The starting design, a nanobody against a KEOPS complex subunit from a Candidatus Bathyarchaeota archaeon, sat across a largely hydrophobic face of the target's helices, with CDR3 reaching toward a neighboring loop and strand. All structures and binding effects here were computed rather than measured, so they may be mistaken.

Target sequence: MGWLVRGLERATLKLKYPSRRIAEAIALAITPDNEKAPPGLRIETQIENSNLIASVYCERGLDSLTATLDDLLACIQAAERVLSATQHAQKASQL

Starting nanobody: QVQLQESGGGLVQPGGSLTLSCAASGYTISGWIVGWFRQAPGKENEGVAAISPNGNVTTYADSVKGRFTISRDNAKDTVYLRMNSLKPEDTAIYYCASVRYGLSRSGRLEYWGQGTQVTVSS

Co-folded model of the target and the binder:
Amino acid sequence: MGWLVRGLERATLKLKYPSRRIAEAIALAITPDNEKAPPGLRIETQIENSNLIASVYCERGLDSLTATLDDLLACIQAAERVLSATQHAQKASQL
Amino acid sequence: QVQLQESGGGLVQPGGSLTLSCAASGYTISGWIVGWFRQAPGKENEGVAAISPNGNVTTYADSVKGRFTISRDNAKDTVYLRMNSLKPEDTAIYYCASVRYGLSRSGRLEYWGQGTQVTVSS
Repeated sequence: MGWLVRGLERATLKLKYPSRRIAEAIALAITPDNEKAPPGLRIETQIENSNLIASVYCERGLDSLTATLDDLLACIQAAERVLSATQHAQKASQL
Repeated sequence: QVQLQESGGGLVQPGGSLTLSCAASGYTISGWIVGWFRQAPGKENEGVAAISPNGNVTTYADSVKGRFTISRDNAKDTVYLRMNSLKPEDTAIYYCASVRYGLSRSGRLEYWGQGTQVTVSS
């Protein structure tokens, strides 16, 4: 798990959901407008079947990447709670 | 100041209808997941309905499917819960909540309203 400092760090999350439409709803809530993002920080999302793939690209150092990941995961959890609190097929995603 | 405000609650007879509103102020509700939750006396908070940022995905608790409809009007920064065929079991304080990731701010943004009372009683 080491990383080499080149000014760019990357982390990728893959999350499985009960359906593609749920994954898309989560993606919409967590995908920022990267043109308004702080310099050196970008978040991209992609849907693959019913999986959400979220990638964080960070040139602001490992502490910043880690803080961004923590915040993103907390937001994903909150979004899942809002949507899945009304789901009875309750395959609650764990992060 | 950022706020969600519920309105439209009240007393209604069984079989009646109400429409709740959840109005956002201080921010634009588009881009946010919004949910309605309720808490009856002596019970835990439970999810009722939720709607995706663009409105394309809606979810409902089984106990309200077919009777309740969630919708949103992003131009008015408002989300609605239309409640039909109300039952005494629907009596609760109803809360709306919105969630989004705030990249230019630190982390998760989550706002809750203060609640509106719905009472279904003969």

Numbering is sequential along each chain, with no antibody scheme. The binder's CDR1, CDR2 and framework Phe37 covered the target around Ala25, Leu28, Ala29, Val82 and Leu83, while CDR3 lay against its Ile30, Pro32, Ile43 and Cys75. Each step mutated the best binder so far, which I'll call the parent sequence.

The first step put proline in place of Ile33 in CDR1 and isoleucine in place of Pro53 in CDR2. Ile33 had touched the target's Ile26, Ala29, Ala79, Val82 and Leu83, and Pro53 its Leu28 and Ala29. Following these mutations, the complex showed severely impaired predicted binding, with no reliable pose. Adding or removing a proline changes backbone freedom, so either could have distorted its loop.

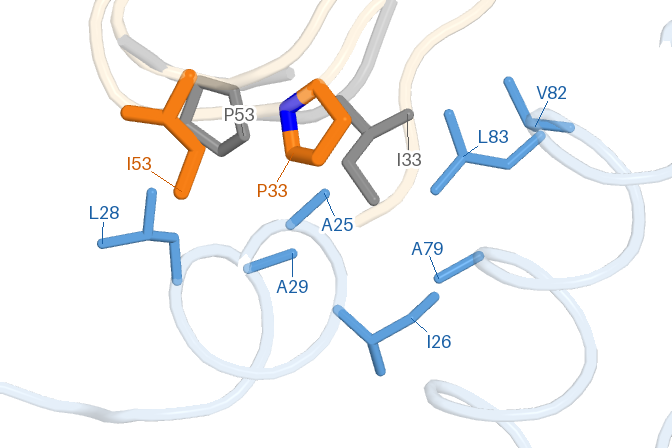
Proline at 33 and isoleucine at 53, overlaid on the parent's pose near target Leu28, Ala29 and Val82, with old side chains gray, new ones orange and target residues blue. Throughout, dashed lines are the polar contacts of just the one model drawn; the text goes by what most predictions agree on, which may be fewer bonds.

Next came leucine in place of Ile33, on the same hydrophobic patch. In this variant, the modelled interaction was strengthened, and it became the parent sequence. Leucine kept the target's Ala29, Ala79, Val82 and Leu83 but let go of Ile26. Branching farther from the backbone may have fitted better, though the contacts alone did not explain the gain.

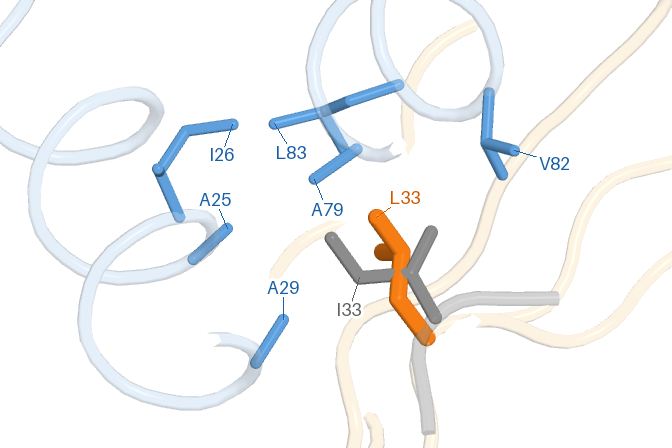
Leucine in place of Ile33, with target Ile26, Ala29, Ala79, Val82 and Leu83.

Methionine in place of that Leu33 was then paired with glutamine in place of Tyr101 in CDR3. The tyrosine had made a backbone-to-backbone hydrogen bond with target Ala29 and lain against Ile30, Pro32, Ile43, Asp71, Leu72 and Cys75. The binder was now predicted to bind far less readily. Methionine added target Ala25 and Ile26, glutamine lost only Asp71, and new hydrogen bonds formed elsewhere. A polar amide in a mostly greasy pocket was a plausible cost, although methionine could have shared the blame.

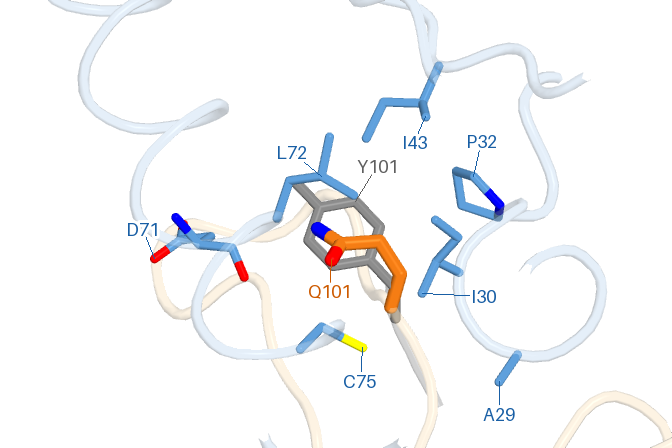
Glutamine in place of Tyr101, with target Ala29, Ile30, Ile43, Asp71 and Cys75.

Glycine in place of Pro53 removed a ring that rested on target Leu28. Following this mutation, computed binding was impaired. Glycine only grazed Leu28, and the binder's Arg108 gave up target Ala74 and Cys75 to its neighbor Leu109. Proline probably supplied both a small nonpolar surface and a stiffer CDR2.

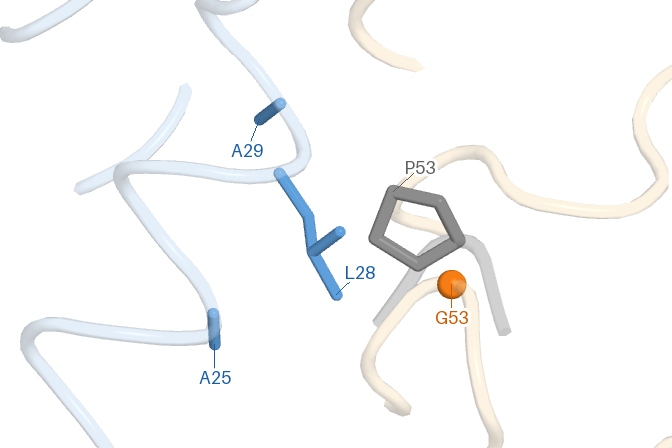
Glycine in place of Pro53, with target Ala25, Leu28 and Ala29.

The next step tried tryptophan in place of Gly31, a CDR1 residue that just brushed target Leu28. In the tryptophan variant, the predicted interaction was weakened. The ring found no lasting partner, and a new salt bridge from binder Glu110 to target Arg81 did not compensate. The loop may have needed glycine's flexibility.

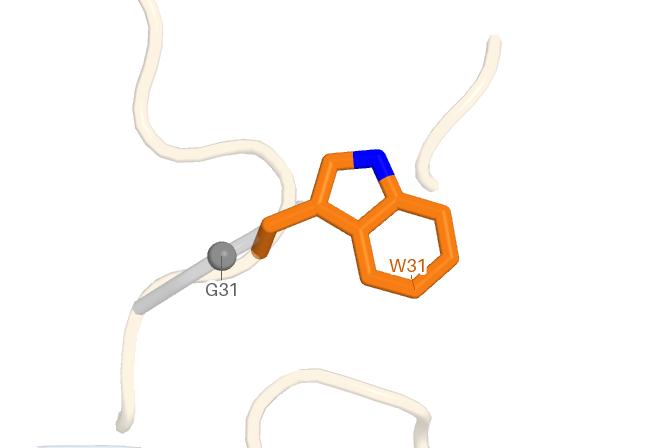
Tryptophan in place of Gly31, with no target residue near enough to draw.

Methionine in place of Gly35 came together with glycine in place of Ala50. Gly35 had grazed the target's Val82, and Ala50 had sat against Val82 and Leu83. With this pair, the binder was expected to bind much less readily. Methionine reached Val82, but position 50 lost its hold, binder Phe37 left Val82, and binder Thr59 lost its hydrogen bond to the backbone of target Leu83. The larger side chain may have displaced the helix from a snug seat.

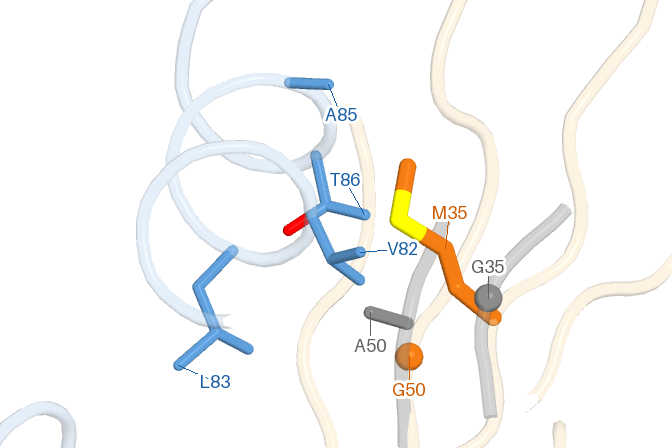
Methionine at 35 and glycine at 50, with target Val82, Leu83, Ala85 and Thr86.

Tyrosine in place of Gly35 then probed that spot beside target Val82 alone. Following this mutation, modelled binding was badly impaired, and no dependable pose emerged. This suggested that the glycine left room the target's helix needed.

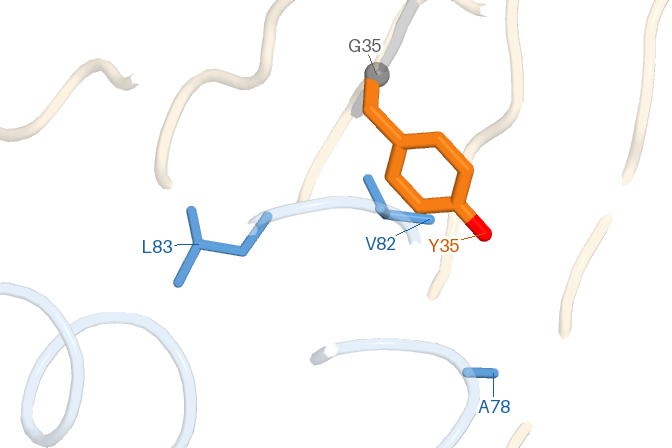
Tyrosine in place of Gly35, overlaid on the parent's pose near target Ala78, Val82 and Leu83.

Isoleucine in place of Leu33 was combined with leucine in place of Ala50, two positions that both touched target Val82 and Leu83. In this variant, the predicted interaction was greatly weakened, without a settled pose. Isoleucine had docked in the starting design, so crowding by Leu50 was the likelier cause.

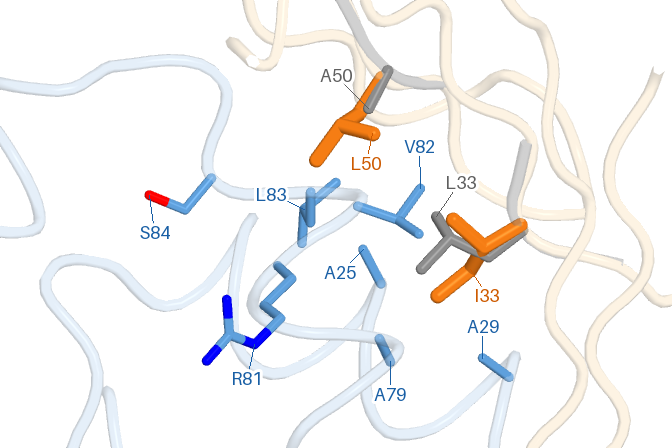
Isoleucine at 33 and leucine at 50, overlaid on the parent's pose near target Ala79, Val82 and Leu83.

Another step put glycine in place of Val57 and alanine in place of Leu103. The CDR2 valine had contacted target Arg21 and Ala25, and the CDR3 leucine Pro32, Ala37, Leu41 and Ile43. The binder now bound far less readily in the prediction. Gly57 hardly reached Arg21, Ala103 kept only Ala37, and binder Thr59 came away from target Leu83. Uncovering two patches at once probably cost too much packing.

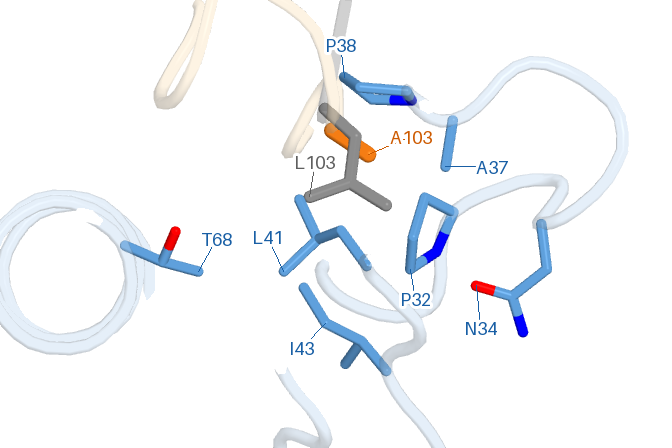
Alanine in place of Leu103, with target Pro32, Ala37, Leu41 and Ile43.

Tyrosine in place of Gly35 was also tried with phenylalanine in place of Pro53, at the contacts with target Val82 and Leu28 respectively. Following these mutations, computed binding was heavily impaired, and the pose was unresolved. Tyr35 had done as much alone, so this said little about phenylalanine.

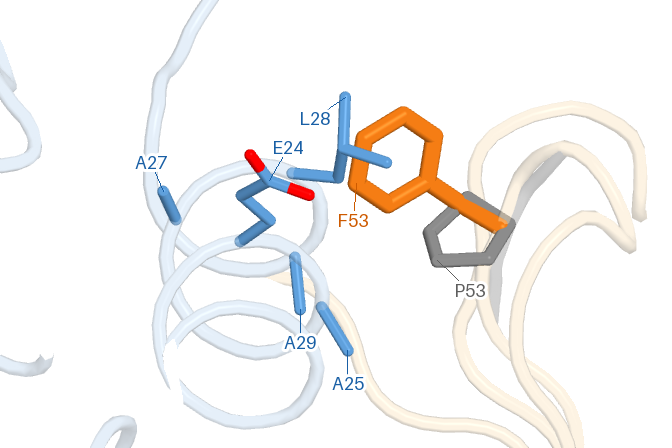
Phenylalanine in place of Pro53, overlaid on the parent's pose near target Ala25, Leu28 and Ala29.

Then came serine in place of Thr59 and isoleucine in place of Arg100. The CDR2 threonine had both leaned on target Leu83 and hydrogen-bonded to its backbone, while the CDR3 arginine skimmed Ala29 and Cys75. In this variant, the modelled interaction was much weakened. Serine kept the bond but lost the packing, and isoleucine stayed as peripheral as arginine. Such small contact changes did not account for so large a drop.

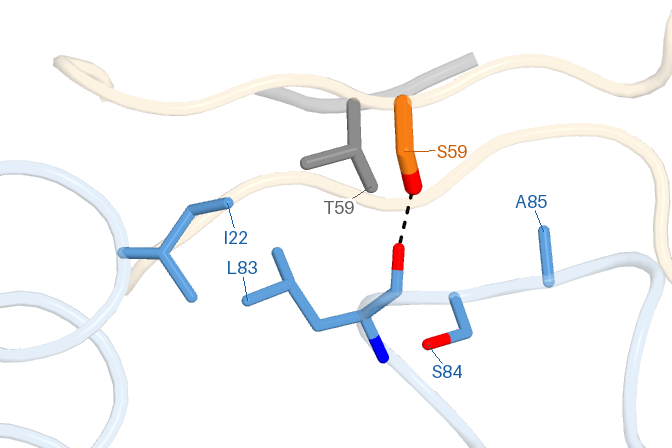
Serine in place of Thr59, with target Ile22, Leu83, Ser84 and Ala85.

Valine in place of Asn54, which lay on target Leu28, accompanied alanine in place of Tyr101, the ring in the pocket by target Cys75. The binder was predicted to bind far less readily. Valine scarcely met Leu28. Alanine preserved the backbone bond to target Ala29 but touched only Ile30 and Cys75 besides. The emptied pocket was the likely problem, though it was not tested separately.

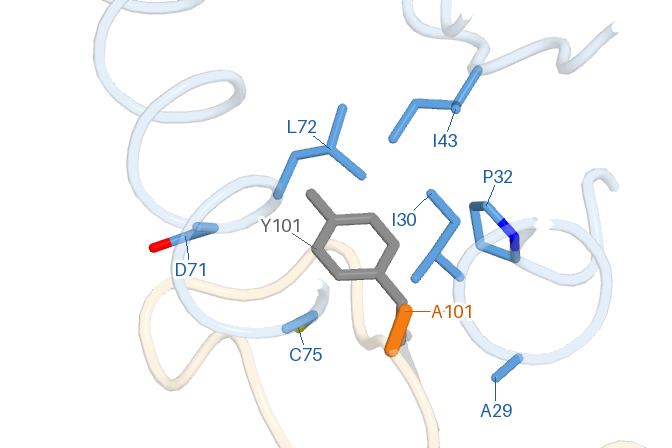
Alanine in place of Tyr101, with target Ala29, Ile30, Pro32, Ile43 and Cys75.

Within CDR3, isoleucine in place of Leu103 was paired with phenylalanine in place of Ser106. Leu103 had covered target Pro32, Ala37, Leu41 and Ile43, while Ser106 grazed Asp71. Following these mutations, the complex showed improved predicted binding, and both entered the parent sequence. Isoleucine held the same partners, phenylalanine found no stable one, and binder Pro53 regained target Ala29. The contacts did not reveal which mutation helped.

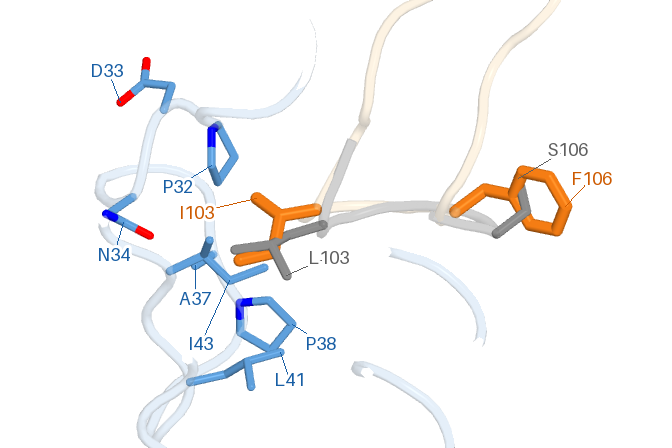
Isoleucine at 103 and phenylalanine at 106, with target Pro32, Ala37, Leu41 and Ile43.

The following step put histidine in place of Leu33 and tyrosine in place of Ser104. The leucine had touched target Ala79, Val82 and Leu83, and the CDR3 serine Lys36. In this variant, the computed interaction was sharply weakened, with no trustworthy pose. A polar ring probably suited the hydrophobic patch poorly, but tyrosine could also have disturbed CDR3.

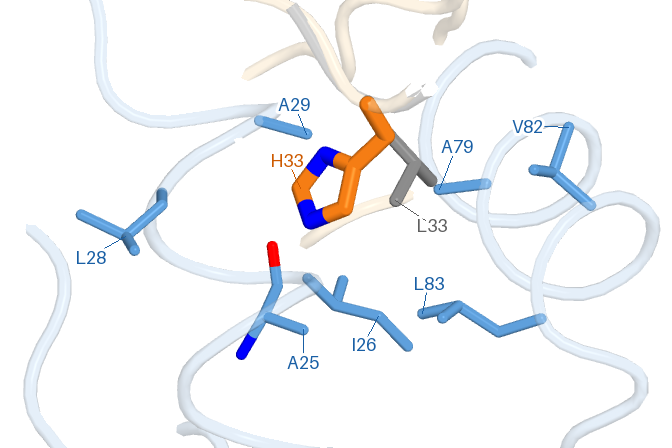
Histidine in place of Leu33, overlaid on the parent's pose near target Ala79, Val82 and Leu83.

Glutamate in place of Thr58 changed a CDR2 residue on the fringe of target Arg21. The binder was expected to bind about as before, and the parent sequence stayed. Glutamate remained marginal and formed no salt bridge, presumably because it was poorly placed to reach the arginine.

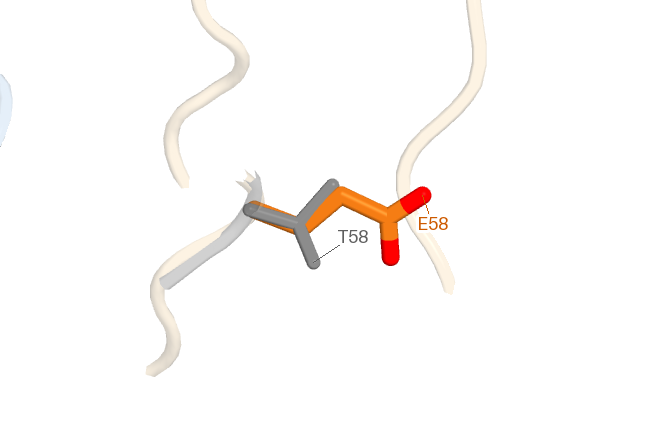
Glutamate in place of Thr58, with no target residue near enough to draw.

Phenylalanine in place of Tyr101 came with glycine in place of Ile103. The tyrosine had filled the pocket by target Cys75, and the isoleucine had covered Pro32, Ala37, Leu41 and Ile43. Following these mutations, modelled binding improved, and both were carried forward. Phe101 kept all of tyrosine's contacts, so the hydroxyl looked dispensable. Gly103 made no lasting contact, but binder Phe106 now settled on target Pro32, Ala37, Pro38 and Ile43. Glycine apparently made room for that ring, a substitute the earlier Ala103 variant had lacked. Neither mutation could be credited alone.

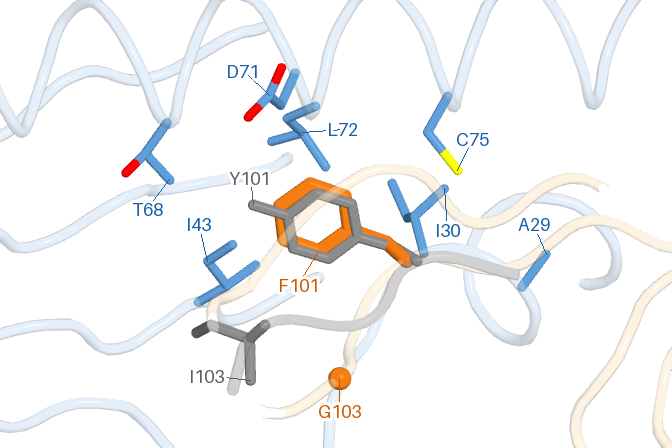
Phenylalanine at 101 and glycine at 103, with target Ala29, Ile30, Ile43, Leu72 and Cys75.

Arginine in place of Asn56, a CDR2 residue that brushed target Arg21, was joined by isoleucine in place of the newly seated Phe106. In this variant, the predicted interaction was weakened. Arg56 stayed peripheral and Ile106 lost the ring's contacts, although binder Ser104 picked up target Leu41 and Thr68. Isoleucine probably lacked the reach, and a positive charge near Arg21 may have added to the cost.

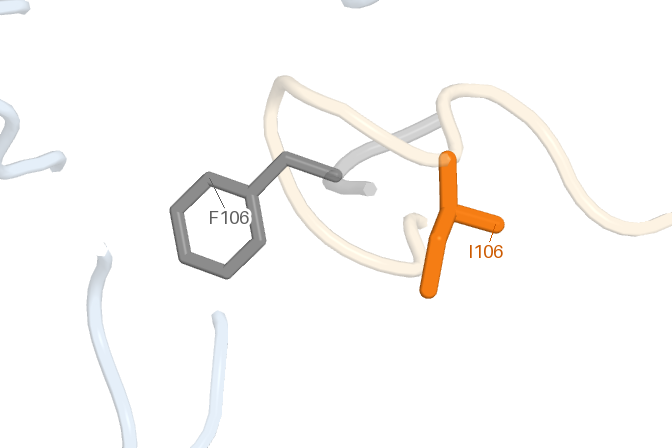
Isoleucine in place of Phe106, with the old binder overlaid on the new pose and no target residue near enough to draw.

The best design overall therefore carried Leu33, Phe101, Gly103 and Phe106. It had a confidently modelled interface and was predicted to bind far better than the starting design.

Final nanobody: QVQLQESGGGLVQPGGSLTLSCAASGYTISGWLVGWFRQAPGKENEGVAAISPNGNVTTYADSVKGRFTISRDNAKDTVYLRMNSLKPEDTAIYYCASVRFGGSRFGRLEYWGQGTQVTVSS

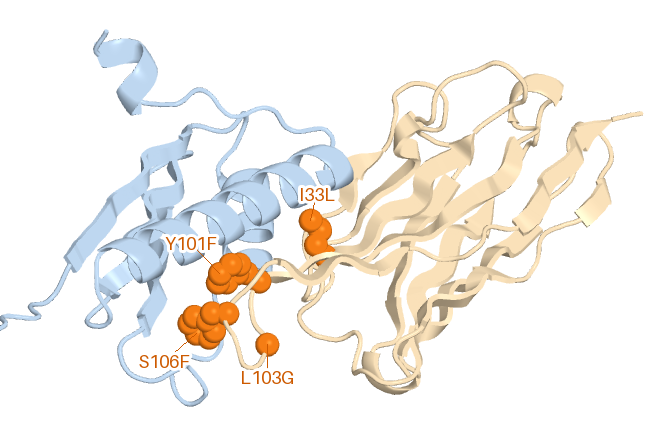
The final complex, with the target pale blue, the binder pale orange and side chains that differ from the start as orange spheres.

For this target, the predictions favored closely fitted hydrophobic packing. On the helices, that meant leucine at binder position 33 against target Ala29, Ala79, Val82 and Leu83, with small Gly35 and Ala50 leaving room for Val82. They also favored keeping the binder's Gly31, its Pro53 on target Leu28 and, less certainly, its Val57 and Thr59.

In CDR3, they favored an aromatic ring at 101, filling the pocket of target Ile30, Ile43, Leu72 and Cys75 while its backbone bonded to Ala29. The target's Pro32, Ala37 and Ile43 patch appeared to need a large nonpolar cover, best supplied by binder Phe106 alongside Gly103. Designs fared poorly with bulk at 35 or 50, polar residues at 33 or 101, or side chains trimmed with nothing to replace them. Extra hydrogen bonds and salt bridges did not rescue the variants that gained them.